# Editing a minibinder against a TNase-like protein

The starting design is a 91-residue minibinder of helices and strands, modelled with one strand lying alongside a strand of its target, a TNase-like domain-containing protein from Hyphomicrobiales. All the structures and binding outcomes here are computed, and none has been measured.

Target sequence: MMLAAGMLLVAATTLASDPPFRASPTQRPLPASYPDSLAATFSICGEARRATCVVDGDTFWHLRVKIRIADIDAPELSPPHCETERMKGEAAKRRLLDLLNAGPFSLVAADRDEDRLGCKLRVVRRAGHSLGAPLIAEGLARPWGGPRRNWCD

Starting design: MKKLEKRAKKIEKDLTPEERKEFEEYLESARIVKRELERLKADEIIIIIKYDKNGKPYKALIYLVKGNTIVFEAEQKVKPEFALMFQLLLQ

Co-folded model of the target and the binder:
């Protein structure tokens, strides 16, 4: 009797205090796709809090976490090696800002969790496509792990 | 499991004592998910952050996947400042 009432209370009625964590086994088909769920209005770092801002063309802060985009390499700004690298690095930073602000995105794990500097390594995707791809296509970043040329030719 | 604890320690370095106490609840939830992932031999974790009307994260949905089947599901209430930290513990 009391066990049945207790089960009905847990299963059928949520009282004034919901538990912060709930979990259950299940057996359901995986949907064909899941929506991109992360969204925010990003700024350029330096004048905003370190909560949600773009550092450069491959590095940004979101919700107090520093993320390095794992599949690209953007021009260096700290310091740049030449004026061409500076100009492309500034353009890459603004382009990443615009890409992140254009809509929801997802973070996908990379081979490693963090780089040597403690940044979280993640690929940023929207609708199944890397947001690094436009940066590469526009000449503002290069694929990670590919042939390296400096930006100063 | 050791990867989870290493990740948690790195996150905790940047938290105040009050935040660390609150973060422990998220860490315990993550431990439950990781134990189920190992027990069920799941291939993948899917995490979906839900946002309220004001654009603030309020809940994480967690699915453990084996093949083409969801074999475990969970919900975690999140505050905005912990939502991504919780996701990254699990990824």
């Amino acid at each position: 009797m009391m066990l049945a009432a207790g089960m009905l209370l847990v299963a059928a009625t949520t009282l004034a205090s919901d538990p912060p964590f709930r979990a259950s086994p299940t057996q359901r088909p995986l949907p064909a796709s899941y929506p991109d769920s992360l969204a925010a209005t990003f700024s350029i770092c330096g004048e905003a809090r370190r909560a949600t801002c773009v550092v450069d063309g491959d590095t940004f802060w979101h919700l107090r976490v520093k993320i390095r985009i794992a599949d690209i390499d953007a021009p260096e700004l700290s310091p740049p090696h030449c004026e061409t690298e500076r100009m492309k690095g500034e353009a890459a930073k603004r382009r990443l800002l615009d890409l992140l602000n254009a809509g929801p995105f997802s973070l996908v794990a990379a081979d490693r969790d963090e780089d040597r500097l403690g940044c979280k390594l993640r690929v940023v995707r929207r609708a199944g496509h890397s947001l690094g791809a436009p940066l590469i296509a526009e000449g503002l970043a290069r694929p990670w792990g590919g042939p390296r040329r400096n930006w100063c030719d | 499991m050791k990867k989870l604890e290493k990740r948690a320690k790195k996150i905790e370095k940047d938290l105040t004592p009050e935040e660390r106490k609150e973060f422990e609840e998220y860490l315990e939830s993550a431990r439950i998910v990781k134990r189920e992932l190992e027990r069920l031999k799941a291939d993948e974790i899917i995490i979906i952050i839900k946002y309220d009307k004001n654009g603030k994260p309020y809940k994480a949905l967690i699915y453990l996947v084996k093949g083409n089947t969801i074999v475990f599901e969970a919900e975690q209430k999140v505050k905005p400042e912990f939502a991504l930290m919780f996701q990254l513990l699990l990824q």

The binder's third strand and its flanking residues, from Asn68 to Lys77, run antiparallel to the target stretch from Pro20 to Leu30, joined to it by backbone hydrogen bonds. Target Phe21 nestles among binder Ser29, Ile32, Val33 and Ala74. The binder's first strand meets target Tyr34 and Ser37 to Ala39, while binder Leu84 and Leu88, on the last helix, rest against a patch around target Val65. Salt bridges link binder Arg7, Lys10, Glu19 and Glu73 to target Asp113, Glu114, Arg64 and Arg28, respectively.

Each variant is compared with the working design, the best one up to that point.

## E19R/P57L

With E19R/P57L, predicted affinity falls sharply, and the binder can no longer be placed reliably. Binder Glu19, on the second helix, forms a salt bridge with target Arg64, so arginine there would turn attraction into repulsion. Binder Pro57 only grazes target Leu63, but leucine could loosen its loop. This variant cannot separate the two effects.

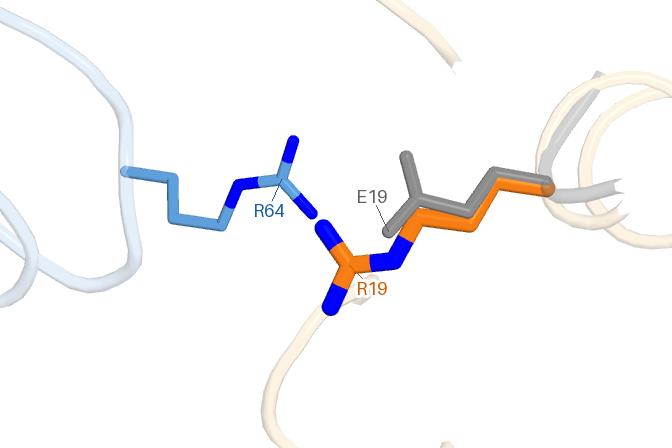
E19R near target Arg64, with the variant overlaid on the earlier design's pose, the old side chain gray, the new one orange and the target blue. The close-ups each come from a single predicted structure, whose polar contacts are dashed; the text follows the consensus of the predictions, so the two can differ.

## E73S/K77E

The pair E73S/K77E brings a large fall in predicted affinity. Both positions keep their backbone hydrogen bonds, but binder Ser73 loses the glutamate's salt bridge to target Arg28 and its contact with Thr26. Binder Glu77 still rests on target Pro20 and adds Pro19, although it puts a negative charge near target Asp18. Binder Gln76 also loses its hydrogen bond to the Pro20 backbone. Either edit could be responsible, and strand pairing alone seems insufficient.

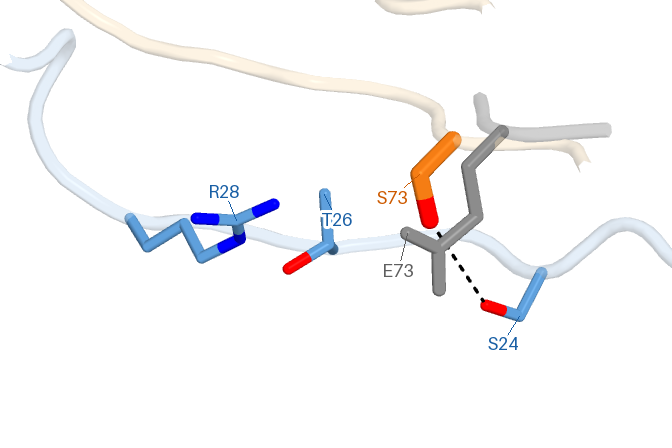
E73S with target Ser24, Thr26 and Arg28.

## E44R

Predicted affinity falls steeply with E44R, which leaves the binding mode uncertain. Binder Glu44, on the first strand, has no consistent contact with the target in the working design, so no lost interaction explains the result.

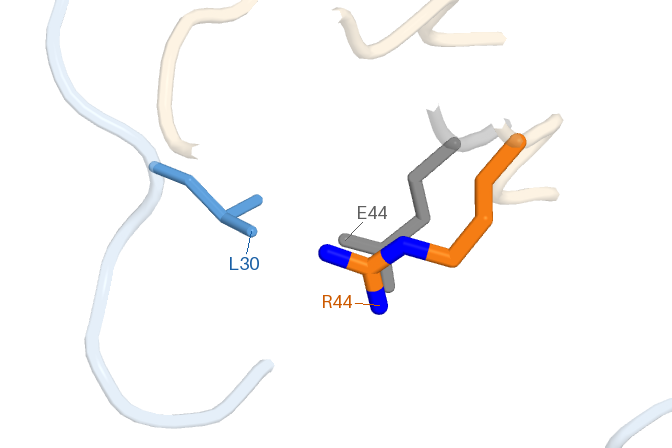
E44R with target Leu30.

## K56E

K56E raises predicted affinity. This binder loop position makes no lasting contact with the target as either lysine or glutamate. Elsewhere, binder Lys77 gains a salt bridge to target Asp18, which may help secure that end of the paired strand, though the contacts do not show how the edit brings this about. K56E is carried into the working design.

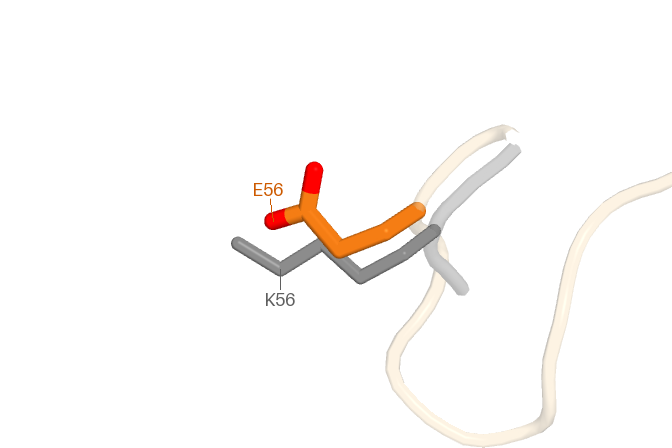
K56E, with no target residue near enough to be drawn.

## E44R with Glu56 in place

On the updated working design, E44R again produces a large fall in predicted affinity. Binder Glu44 still lacks a regular target partner, and the arginine variant has no dependable placement. The charge reversal might disturb the binder itself or its approach to the target, but that is conjecture.

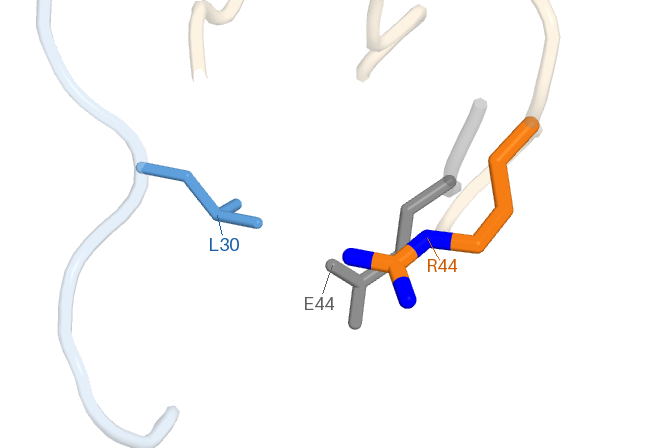
E44R in the Glu56 background, with target Leu30.

## K77R

Predicted affinity is essentially unchanged by K77R. Like the lysine, binder Arg77 hydrogen-bonds to the backbones of target Asp18 and Pro20 and lies against the proline ring. It gives up the salt bridge and close packing with Asp18 at no evident cost, which cautions against crediting that bridge for the earlier gain. The working design keeps Lys77.

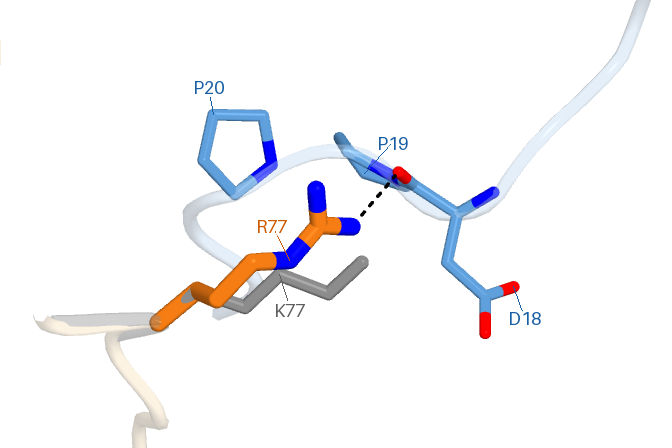
K77R with target Asp18, Pro19 and Pro20.

## Y51M

Under Y51M, predicted affinity falls a long way, and no trustworthy complex emerges. Binder Tyr51, on the first strand, lies against target Leu38 and Ala39 and hydrogen-bonds to the Ala39 backbone. Methionine is hydrophobic but has neither the flat ring nor the hydroxyl, so it probably cannot supply both the fit and the polar anchor.

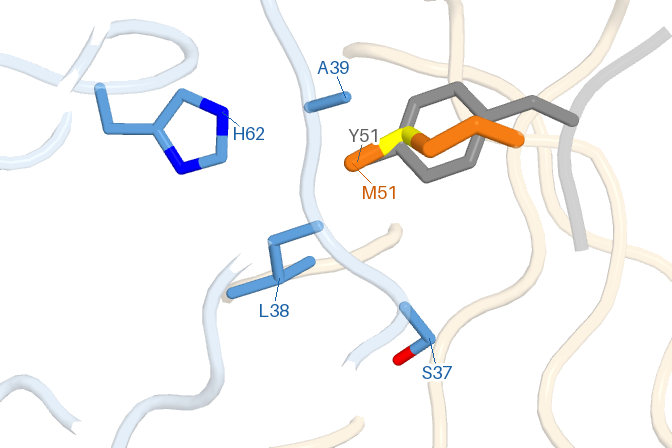
Y51M with target Ser37, Leu38, Ala39 and His62.

## Y63F/E73D

Combining Y63F with E73D makes predicted affinity fall heavily, with the binder's position left unresolved. Binder Tyr63, on the second strand, only brushes target Arg28, and phenylalanine removes its hydroxyl. Aspartate at binder position 73 keeps the charge but is a methylene shorter, perhaps too short to bridge to Arg28 while covering target Thr26. Both variants that replace Glu73 fare badly, but each carries another edit, so the evidence is only suggestive.

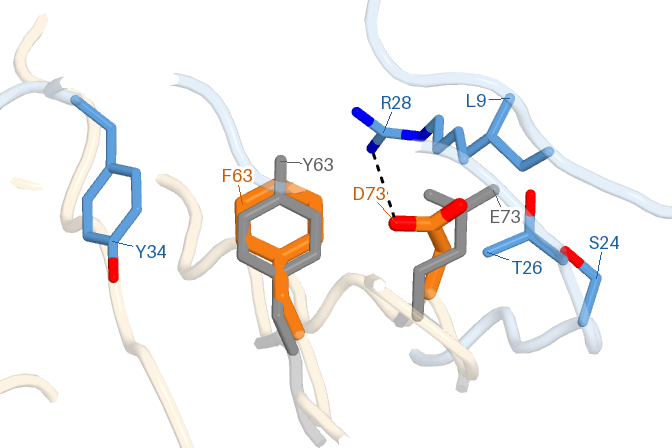
E73D and Y63F with target Leu9, Ser24, Thr26, Arg28 and Tyr34.

## E19Q

E19Q is enough for a large fall in predicted affinity, and the model settles on no clear arrangement. Glutamine is about the size of binder Glu19 and can still hydrogen-bond, but it cannot form the salt bridge to target Arg64. The negative charge itself therefore appears to matter.

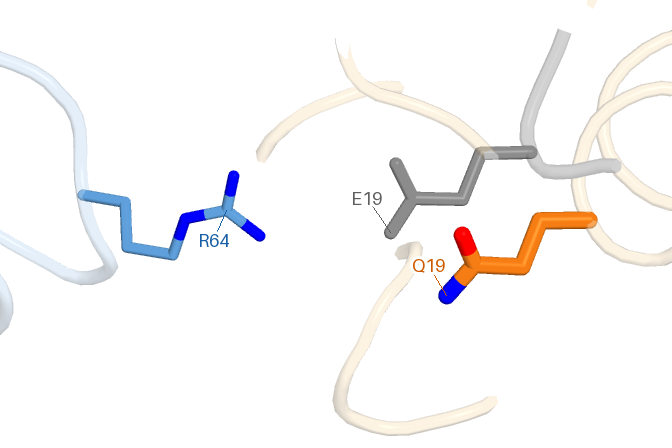
E19Q with target Arg64.

## E28K/N68K

Predicted affinity rises with E28K/N68K. Binder position 28, on the second helix, has no persistent target contact before or after, and binder Lys68 keeps the backbone hydrogen bond that asparagine made with target Leu30.

The differences lie elsewhere. Binder Pro57 now sits against target Leu63, and binder Leu84 reaches target Leu38. In exchange, binder Leu88 leaves target Lys120, binder Gln91 loses its hydrogen bonds to target Leu107 and Arg122, and binder Arg7 comes close to the similarly charged Arg122. Better hydrophobic packing may outweigh these costs, but neither edit can be credited alone. Both join K56E in the working design.

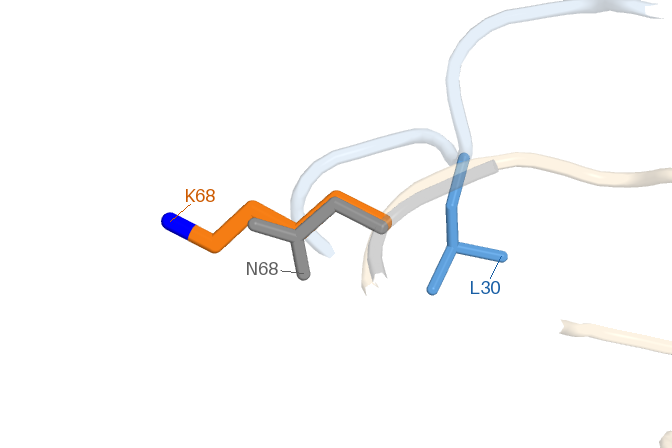
N68K with target Leu30.

## E19R

Made alone, E19R sends predicted affinity sharply down and gives no credible docking. It replaces the binder's acidic partner for target Arg64 with another positive charge. Since neutral glutamine also fares badly, losing the salt bridge is the simplest shared explanation, with repulsion a possible extra penalty.

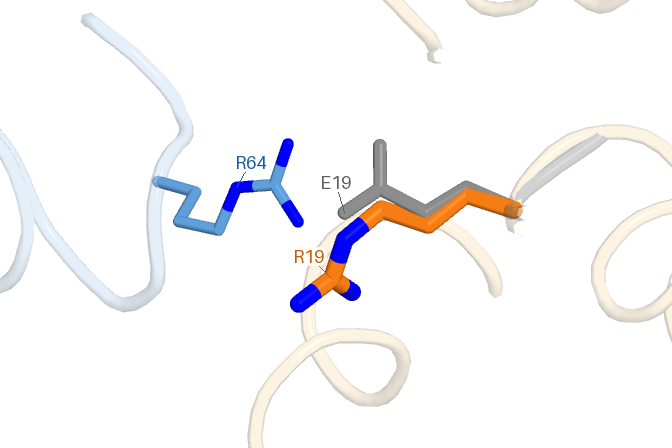
E19R near target Arg64, with this variant superimposed on the earlier design's pose.

## P57D/V71A

A large fall in predicted affinity follows P57D/V71A, and the complex becomes ill-defined. Binder Pro57 now lies on target Leu63, where aspartate would put a charge against a hydrophobic side chain and remove the proline's restraint on the loop. Binder Val71 bonds to target Thr26 through its backbone, which alanine could also do. Their shares cannot be assigned from this variant.

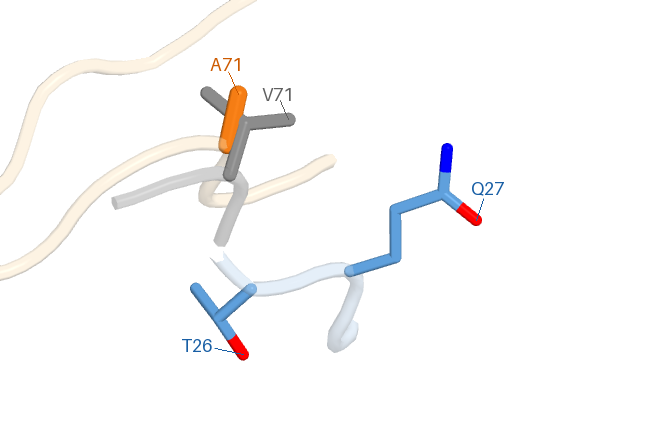
V71A with target Thr26 and Gln27.

## Q91E

For Q91E, predicted affinity falls far, with no convincing bound position. Binder Gln91, the last residue, now only skims target Ala109 and Arg122. Glutamate might look like a natural partner for that arginine, and these faint contacts do not explain the loss.

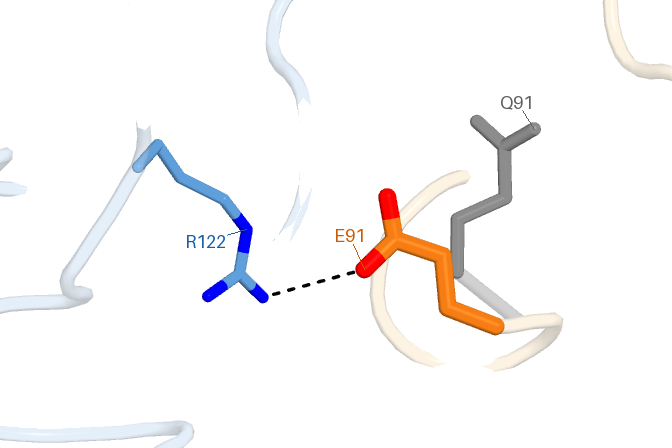
Q91E with target Arg122.

## V71A

Predicted affinity falls with V71A alone, though less than with P57D/V71A. Binder Ala71 retains the backbone hydrogen bond to target Thr26. Valine's branched side chain favors strand geometry, so alanine may leave the pairing strand less well organized. The comparison also suggests that P57D added to the earlier loss.

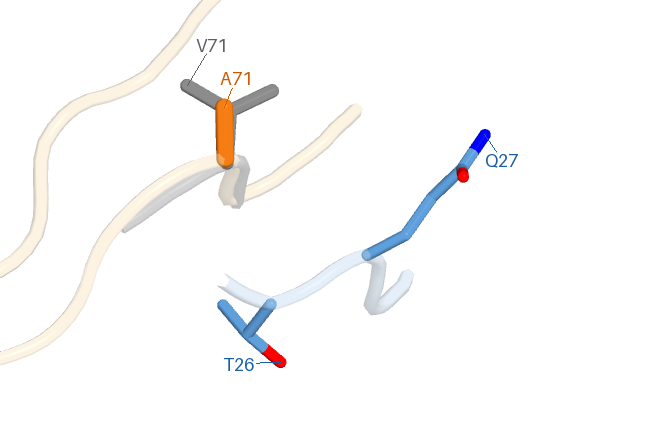
The single edit V71A with target Thr26 and Gln27.

## Y51I

Y51I causes a steep fall in predicted affinity and leaves the binder's placement in doubt. Isoleucine suits a strand, but it cannot reproduce binder Tyr51's hydrogen bond to the target Ala39 backbone, and it offers target Leu38 a different shape. As with methionine, hydrophobicity alone seems insufficient, although neither edit separates the ring's role from the hydroxyl's.

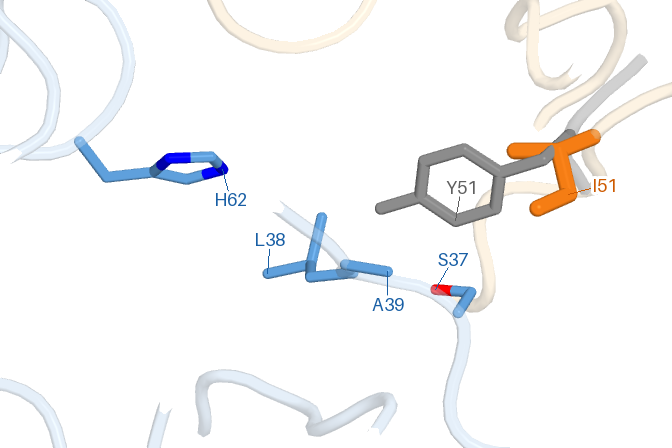
Y51I with target Ser37, Leu38, Ala39 and His62.

## The final design and what the target favors

The best design carries E28K/K56E/N68K. Its predicted affinity is far above that of the start, and its interface is modelled with confidence.

Final design: MKKLEKRAKKIEKDLTPEERKEFEEYLKSARIVKRELERLKADEIIIIIKYDKNGEPYKALIYLVKGKTIVFEAEQKVKPEFALMFQLLLQ

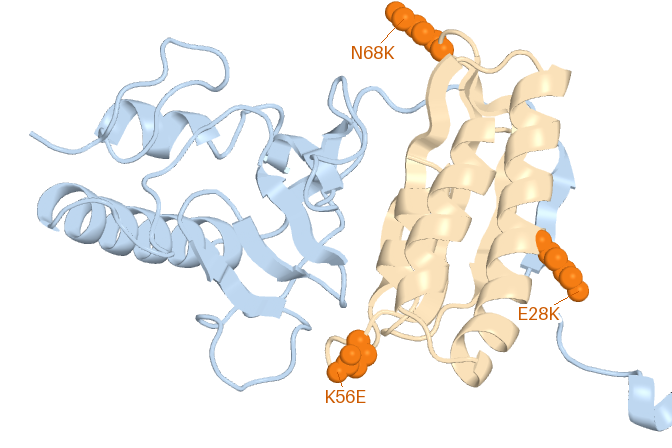
The final complex, with the target pale blue, the binder pale orange and the side chains that differ from the start as orange spheres.

The predictions favor a binder strand paired with the target between Pro20 and Leu30, with strand-forming valine preferred to alanine at binder position 71. Lysine or arginine serves at 77. Glutamate at 73, facing target Arg28, looks worth keeping, though it was never changed alone.

The clearest side-chain preferences are for an acid at binder position 19, opposite target Arg64, and tyrosine at 51, against target Leu38 and Ala39. Proline is the safest choice at 57, beside target Leu63. The hydrophobic contacts around target Phe21, and those of binder Leu84 and Leu88 with target Val65, persist but were not tested by edits.

The predictions argue against neutralizing or reversing binder Glu19, replacing Tyr51 with a nonaromatic hydrophobic residue, or putting glutamate at 91. They also disfavor arginine at 44, where the final model shows the glutamate hydrogen-bonding to target Tyr34. The gains in predicted affinity come from side chains that do not themselves grip the target, and they shift charge in opposite directions, so they support no simple rule about net charge.